# Shaping a minibinder against an Acidimicrobiales N-acetyltransferase

The target is an N-acetyltransferase from Acidimicrobiales.

Target sequence: MTQTAPDDLEVLHDEEADRYLLRRGGDLVGTLAYRSVDRPGADTVNVFSTTISPAVRGQGLGEVLVRGALDDLRTRGTSVMASCWYVADFLDANADYQDLRADG

Starting binder: QGIVISIYFEVDDKYLNIELGEDGYLVLSIGDPNRKPGEPEKQIKIPLTEEEFEKLANLMPEIDPEELEKNMTAEEAEEYVKKIVEEIKNQ

Co-folded model of the target and the binder:
Amino acid sequence: MTQTAPDDLEVLHDEEADRYLLRRGGDLVGTLAYRSVDRPGADTVNVFSTTISPAVRGQGLGEVLVRGALDDLRTRGTSVMASCWYVADFLDANADYQDLRADG
Amino acid sequence: QGIVISIYFEVDDKYLNIELGEDGYLVLSIGDPNRKPGEPEKQIKIPLTEEEFEKLANLMPEIDPEELEKNMTAEEAEEYVKKIVEEIKNQ
Repeated sequence: MTQTAPDDLEVLHDEEADRYLLRRGGDLVGTLAYRSVDRPGADTVNVFSTTISPAVRGQGLGEVLVRGALDDLRTRGTSVMASCWYVADFLDANADYQDLRADG
Repeated sequence: QGIVISIYFEVDDKYLNIELGEDGYLVLSIGDPNRKPGEPEKQIKIPLTEEEFEKLANLMPEIDPEELEKNMTAEEAEEYVKKIVEEIKNQ
């Protein structure tokens, strides 16, 4: 049996918990939490927390989690507010995702 | 790059933002949610040893922001975070 490579990553949406989960080989290694924003119009969420397991720090996994979450939110037609400074900085640095950003 | 934890919450008329960076610092920022991000009224930056970093990184995600928002003033929330750090450093 060959060992699983470190980049065997999956971003999953836990819609009941209002979270995106980063798994590596089935192990939970990161979580992005949001809450719905009560406003008229298109669905909007506010991302308020991003965490990465300290055991896997220094591997760029925060960016993997955020990209996966934002890609999924785009397919769902959901706009994003970023109270979490990590995600706010990510959006500022990545023009690819500015189309999702709600004016908060 | 560079975070293990980034958590934002609001208590009273203030925000609190907690970052635990891969550089080994905990940064607690407090400010007015109606002003520009990155202009906190107060910022506390605490260097951590490797052991302290690991302990805090495992503990801080268990903080429930809603519980703090419901049960504390902004001053109490600030002291709560600082006390967690002090307890870790005093072990």

Every structure and binding effect described here is computed rather than measured.

## 1. S6->H and Y15->R

On the binder's first strand, S6 pairs backbone to backbone with target T50, packs against target Y86 and hydrogen-bonds to its backbone. Binder Y15, on the second strand, rests on target W85.

Placed in the starting design, these edits shift predicted binding sharply for the worse and are dropped. No reliable bound arrangement emerges. Histidine may crowd a small site, or arginine may replace an aromatic contact poorly.

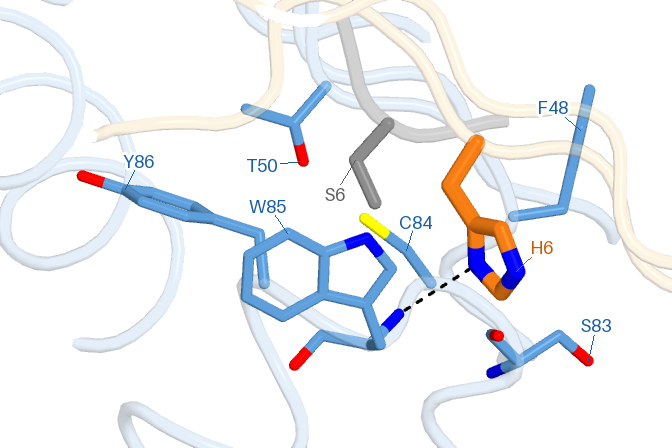
S6->H near target T50, C84, W85 and Y86, with the old side chain gray, the new one orange and target residues blue. These views use one predicted model apiece and draw its polar contacts as dashes; the discussion ignores those that don't recur across predictions.

## 2. G38->R

Binder G38 lies in a loop and only grazes target W85.

The predicted binding outlook is positive, and this becomes the best design so far. R38 packs on W85 and forms a salt bridge with target D89. Arginine probably suits this helix because its long side chain can lie against a ring while delivering a positive charge to the nearby acid.

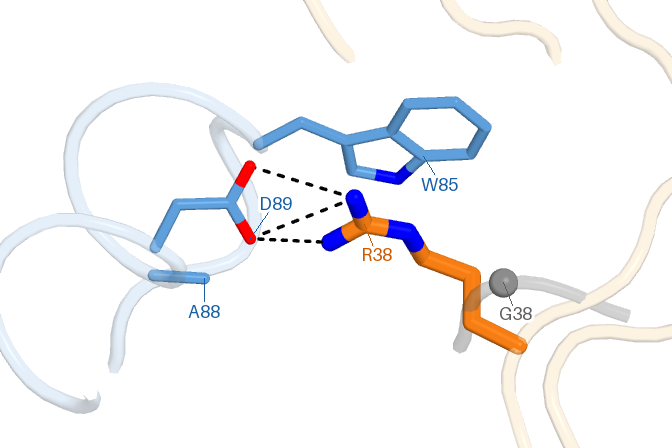
G38->R beside target W85, A88 and D89.

## 3. E50->D

E50, in the binder's first helix, makes only glancing contact with target R57.

I'd call the edit a predicted loss, so E50 stays. The shorter aspartate actually forms a salt bridge with R57, and the contacts do not explain the decline. Aspartate's weaker preference for helices may contribute.

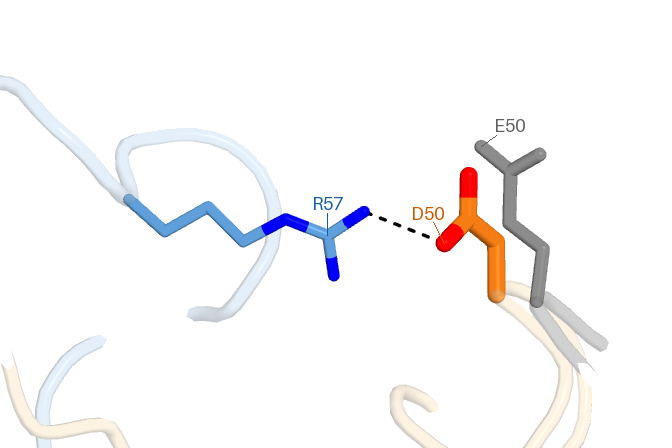
E50->D beside target R57.

## 4. F53->H

In the same helix, binder F53 packs against target P54 and R57.

Histidine leaves predicted binding about where it was and is not adopted. The smaller, more polar ring just brushes both residues, suggesting that close packing here contributes little.

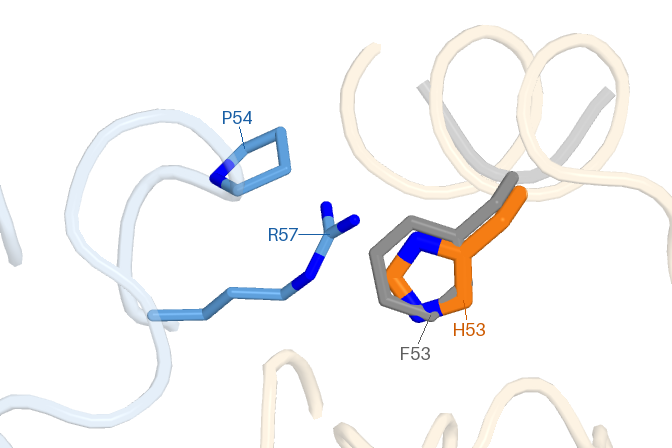
F53->H beside target P54 and R57.

## 5. I3->A, V4->E and N17->A

Binder I3, just before the first strand, packs on target Y86. Binder V4 pairs with the backbone of target I52 and touches P54 and R57, while binder N17, on the second strand, contacts target W85.

The computed outlook is strongly negative, and the edits are discarded. A3 hardly reaches Y86, though A17 still touches W85. E4 keeps the pairing and the R57 contact, loses P54 and bonds to the backbone of target G58, while binder E22 loses its hold on R57 and G58. Reduced nonpolar packing and competition between the glutamates are both plausible causes.

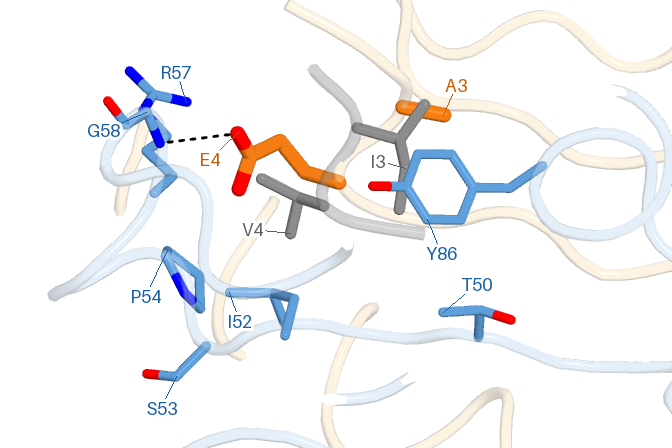
V4->E and I3->A near target I52, P54, R57, G58 and Y86.

## 6. Y15->E, E22->L and S29->E

Binder Y15 and S29, on the second and third strands, both touch target W85. Binder E22, in a loop, packs on target R57 and hydrogen-bonds to the backbone of G58.

I'd call this a heavy loss for predicted binding, and it goes no further. The model finds no dependable placement for the binder. Two new acids beside tryptophan could be responsible, as could leucine's lack of a side-chain hydrogen bond.

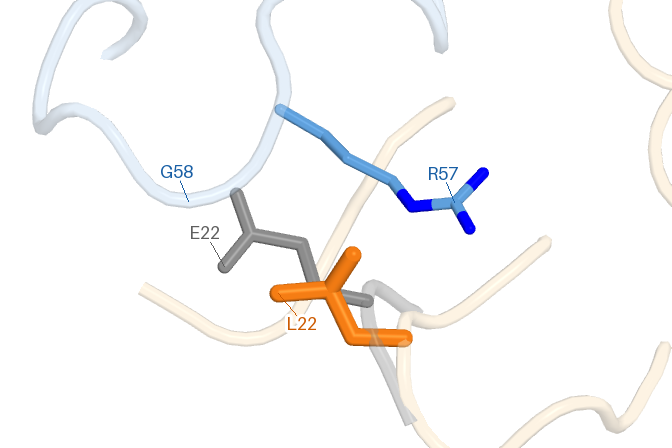
E22->L beside target R57 and G58.

## 7. E22->V, R38->Q and E50->K

Binder E22 engages target R57 and G58, binder R38 holds target W85 and D89, and binder E50 skims R57.

Added to the best design so far, the edits push predicted binding far down and are rejected. V22 touches R57 without bonding to G58, and neither Q38 nor K50 keeps a stable contact. All three weaken charge complementarity, so the blame cannot be assigned to one.

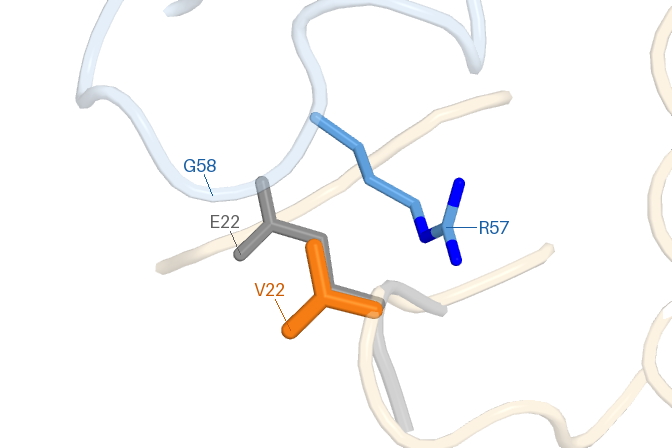
E22->V beside target R57 and G58.

## 8. V4->Y and S6->L

Binder V4 and S6 pair with the backbones of target I52 and T50. V4 also packs on target P54 and R57, while S6 contacts target Y86.

The binding forecast is strongly negative, so both original residues stay. The pairing survives, but the binder shifts: Y4 now packs on Y86 and L6 on target C84. Binder I3 loses Y86, and binder E22 loses its bond to target G58. The added bulk probably prevents the original fit.

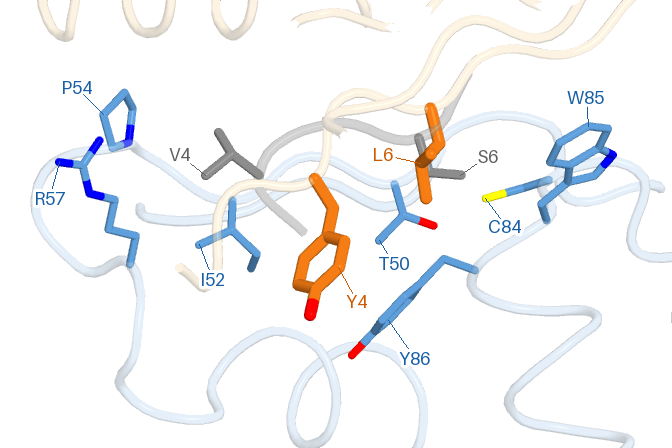
S6->L and V4->Y near target T50, I52, P54, R57, C84 and Y86.

## 9. E22->Q

Binder E22 lies against target R57 and bonds to the backbone of G58.

I'd call glutamine a predicted setback, and it is not kept. Q22 preserves both contacts, although binder E19 comes off target W85. Because the shape hardly changes, the negative charge beside R57 is probably what matters.

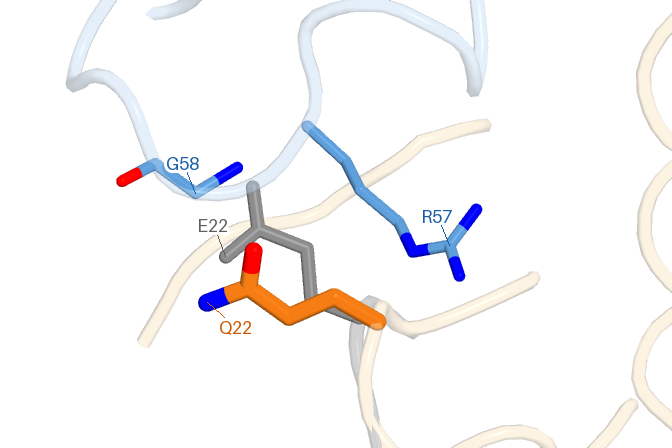
E22->Q beside target R57 and G58.

## 10. R38->M

Binder R38 packs on target W85 and bridges to D89.

Methionine shifts predicted binding unfavorably, so arginine remains. M38 has little contact with W85 and cannot form the salt bridge. A long, flexible side chain alone seems insufficient.

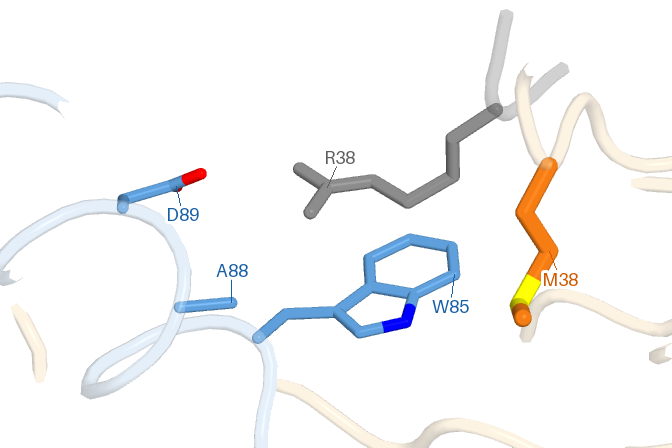
R38->M beside target W85, A88 and D89.

## 11. I5->R

I5, on the binder's first strand, packs against target T51.

The predicted outlook is neutral, and the edit is set aside. R5 keeps that packing and hydrogen-bonds to target S49 and T51. Elsewhere, contacts are traded, with binder V4 losing target R57. The new bonds may merely repay the cost of taking polar groups out of water.

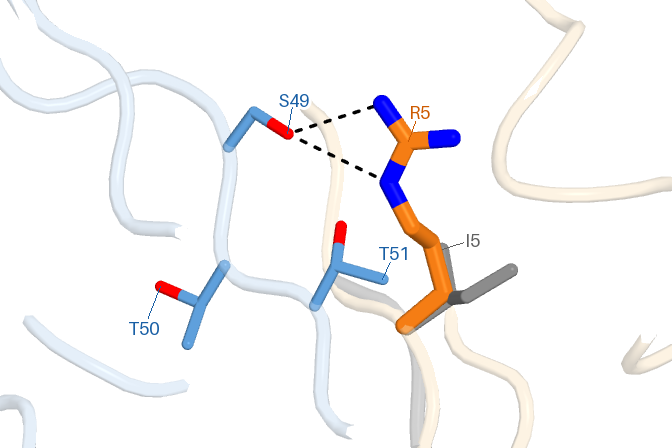
I5->R beside target S49, T50 and T51.

## 12. I5->Y and K45->R

Binder I5 rests on target T51, whereas binder K45, on the fourth strand, has no lasting target contact.

I'd call the pair a win for predicted binding, and both enter the best design so far. Y5 only skims target S49, T50 and T51, and R45 stays clear. Binder S6 gains a backbone hydrogen bond to S49, binder Y8 reaches target C84, and binder N17 bonds to the backbone of target W85, though two packing contacts elsewhere lapse. The strands may sit better, but neither edit can be credited alone.

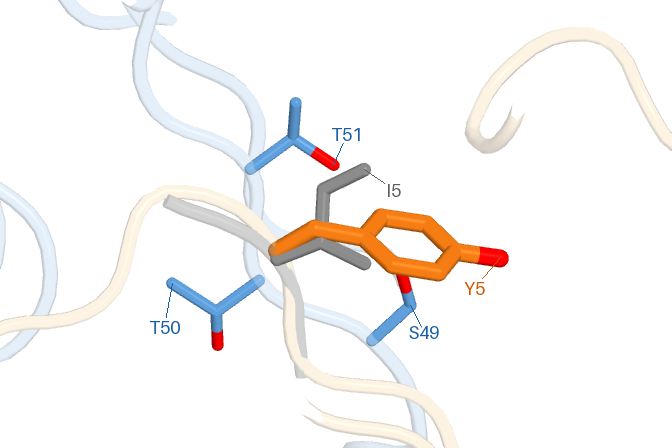
I5->Y beside target S49, T50 and T51.

## 13. Y15->W

Binder Y15 packs against target W85.

In the best design so far, tryptophan sharply lowers predicted binding and is rejected. W15 still meets W85, but binder S6 and I7 lose contacts with target S49, and binder Y8 leaves target C84. Binder R38 gains a salt bridge to target D92 but approaches the like-charged R101. The larger ring probably disturbs the fit along the first strand.

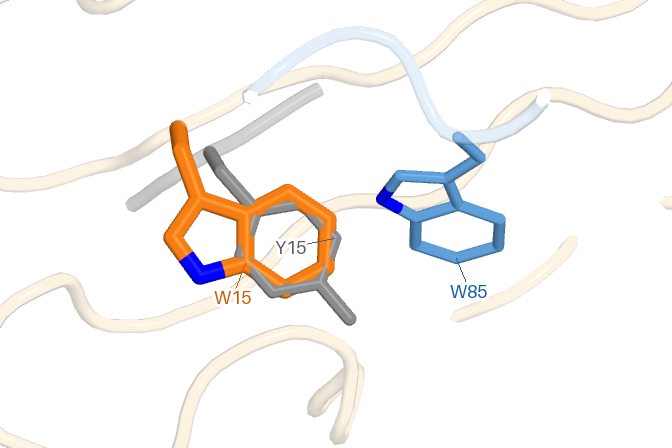
Y15->W beside target W85.

## 14. Y15->M, P40->S and E69->M

Binder Y15 and the loop residue P40 both pack on target W85. E69, in the binder's second helix, forms a salt bridge with target R35.

The modelled outlook is strongly negative, and nothing is carried forward. None of the replacements holds a consistent target contact. Thinner packing around W85 and the missing salt bridge could each contribute.

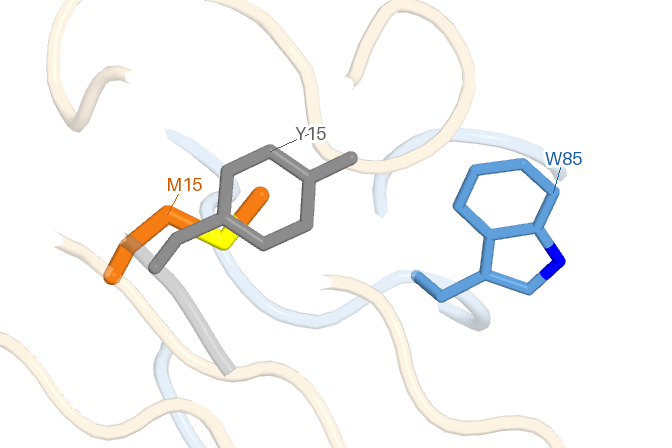
Y15->M beside target W85.

## 15. I3->V, N17->V and E67->I

Binder I3 packs on target T50 and Y86. Binder N17 touches target W85 and bonds to its backbone, while binder E67, in the second helix, makes no regular contact.

I'd call this set a predicted gain, and all three join the best design so far. V3 retains Y86, V17 packs on W85 without the hydrogen bond, and I67 stays off the target. Binder Y5, I7 and E19 gain packing on target T51, F48 and W85, respectively, while two bonds to the Y86 backbone disappear. Valine's strand preference and nonpolar surface may help at position 17, but its share is unknown.

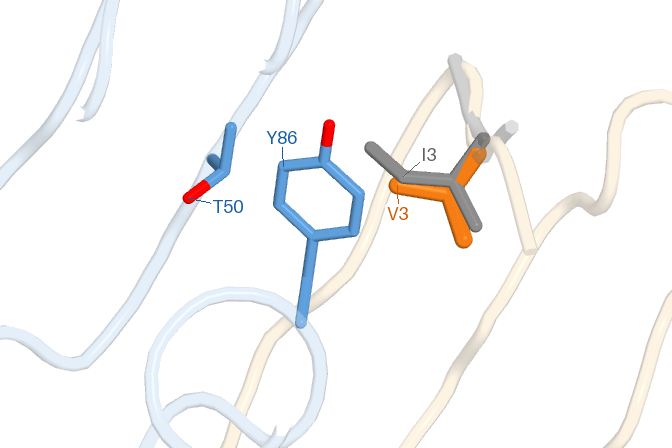
I3->V beside target T50 and Y86.

## 16. Y5->L, E22->R and E54->Q

Binder Y5 packs on target T51, and binder E22 engages target R57 and G58. E54, in the binder's first helix, forms a salt bridge with R57.

Together the edits move predicted binding steeply downward and are abandoned. L5 keeps T51, but R22 loses steady contact, and Q54 gives up the salt bridge and packs on target P54. Removing two acids and adding a positive charge near R57 is a likely cause, consistent with round 9.

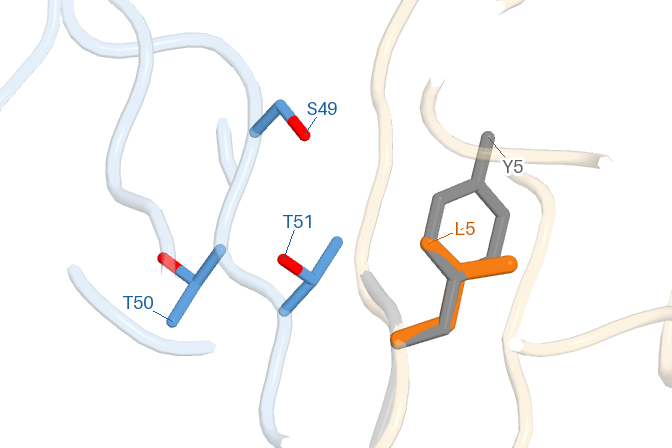
Y5->L beside target S49, T50 and T51.

## 17. R38->Y and A57->L

Binder R38 contacts target W85 and D89, while A57, in the binder's first helix, packs on target P54.

The computed outlook is very poor, so neither edit is kept. No trustworthy complex is predicted. Tyrosine cannot supply the salt bridge to D89, and leucine may be too bulky against P54.

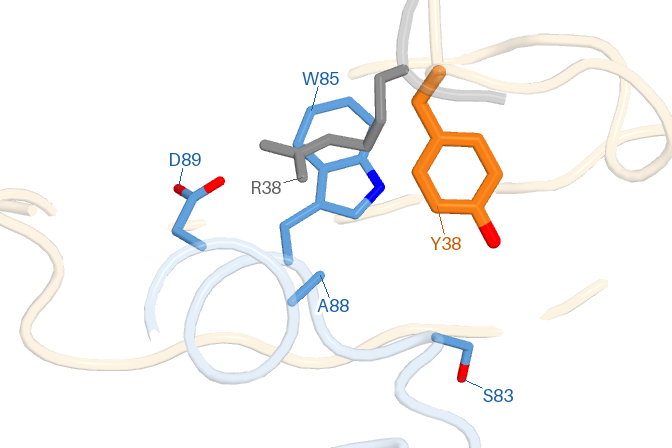
R38->Y, overlaid on the earlier design's pose, near target S83, W85, A88 and D89.

## 18. S29->A

S29, on the binder's third strand, touches target W85.

I'd call this a major predicted loss, and serine stays. A29 still packs on W85, but binder S6, I7 and P61 lose contacts with target S49, F48 and T51, respectively, as others appear elsewhere. The hydroxyl may help position its neighbors, though the contacts do not explain so large an effect.

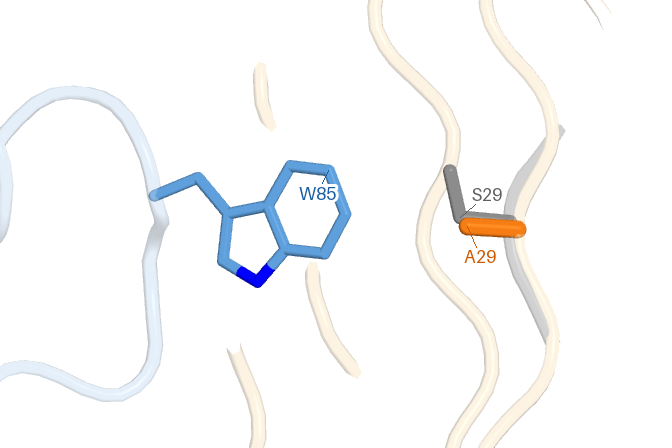
S29->A beside target W85.

## The resulting design

The overall best design comes from round 15 and carries I3->V, I5->Y, N17->V, G38->R, K45->R and E67->I. Its predicted binding is far better than that of the starting design, and its interface is modelled with confidence.

Final binder: QGVVYSIYFEVDDKYLVIELGEDGYLVLSIGDPNRKPREPEKQIRIPLTEEEFEKLANLMPEIDPEILEKNMTAEEAEEYVKKIVEEIKNQ

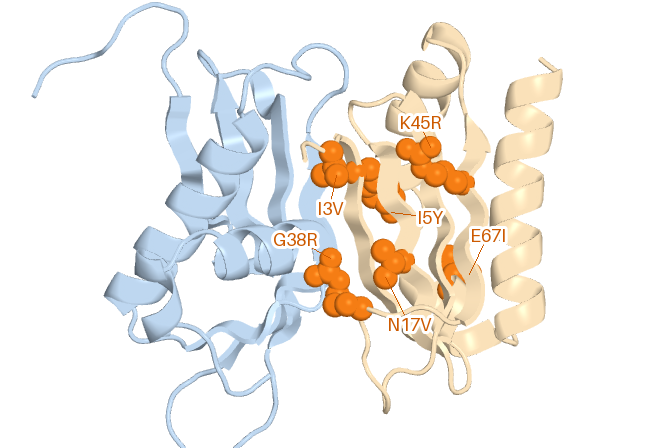
The final complex, with the target pale blue, the binder pale orange and side chains that differ from the start shown as orange spheres.

## What this target wants

The predictions favor a binder strand paired with target F48 through I52, using the backbones of binder V4, S6 and Y8. They favor compact side chains at positions 4 and 6, although these were changed only alongside other edits. Position 5 is more tolerant, accepting isoleucine, arginine or tyrosine.

Target W85 is surrounded by binder Y15, V17, E19, S29, R38 and P40. The clearest preferences are tyrosine at 15, serine at 29 and arginine at 38, which also reaches target D89. Even tryptophan at 15 or alanine at 29 carries a large predicted cost.

Around target R57, the predictions favor glutamates at binder positions 22, 50 and 54, with single edits supporting the first two. Binder F53 seems less demanding. Binder E69 pairs with target R35, but its contribution was never isolated.

The changes to avoid are removing these complementary charges, crowding the paired strand and stripping the packing around W85. An extra salt bridge or hydrogen bond does not by itself improve predicted binding.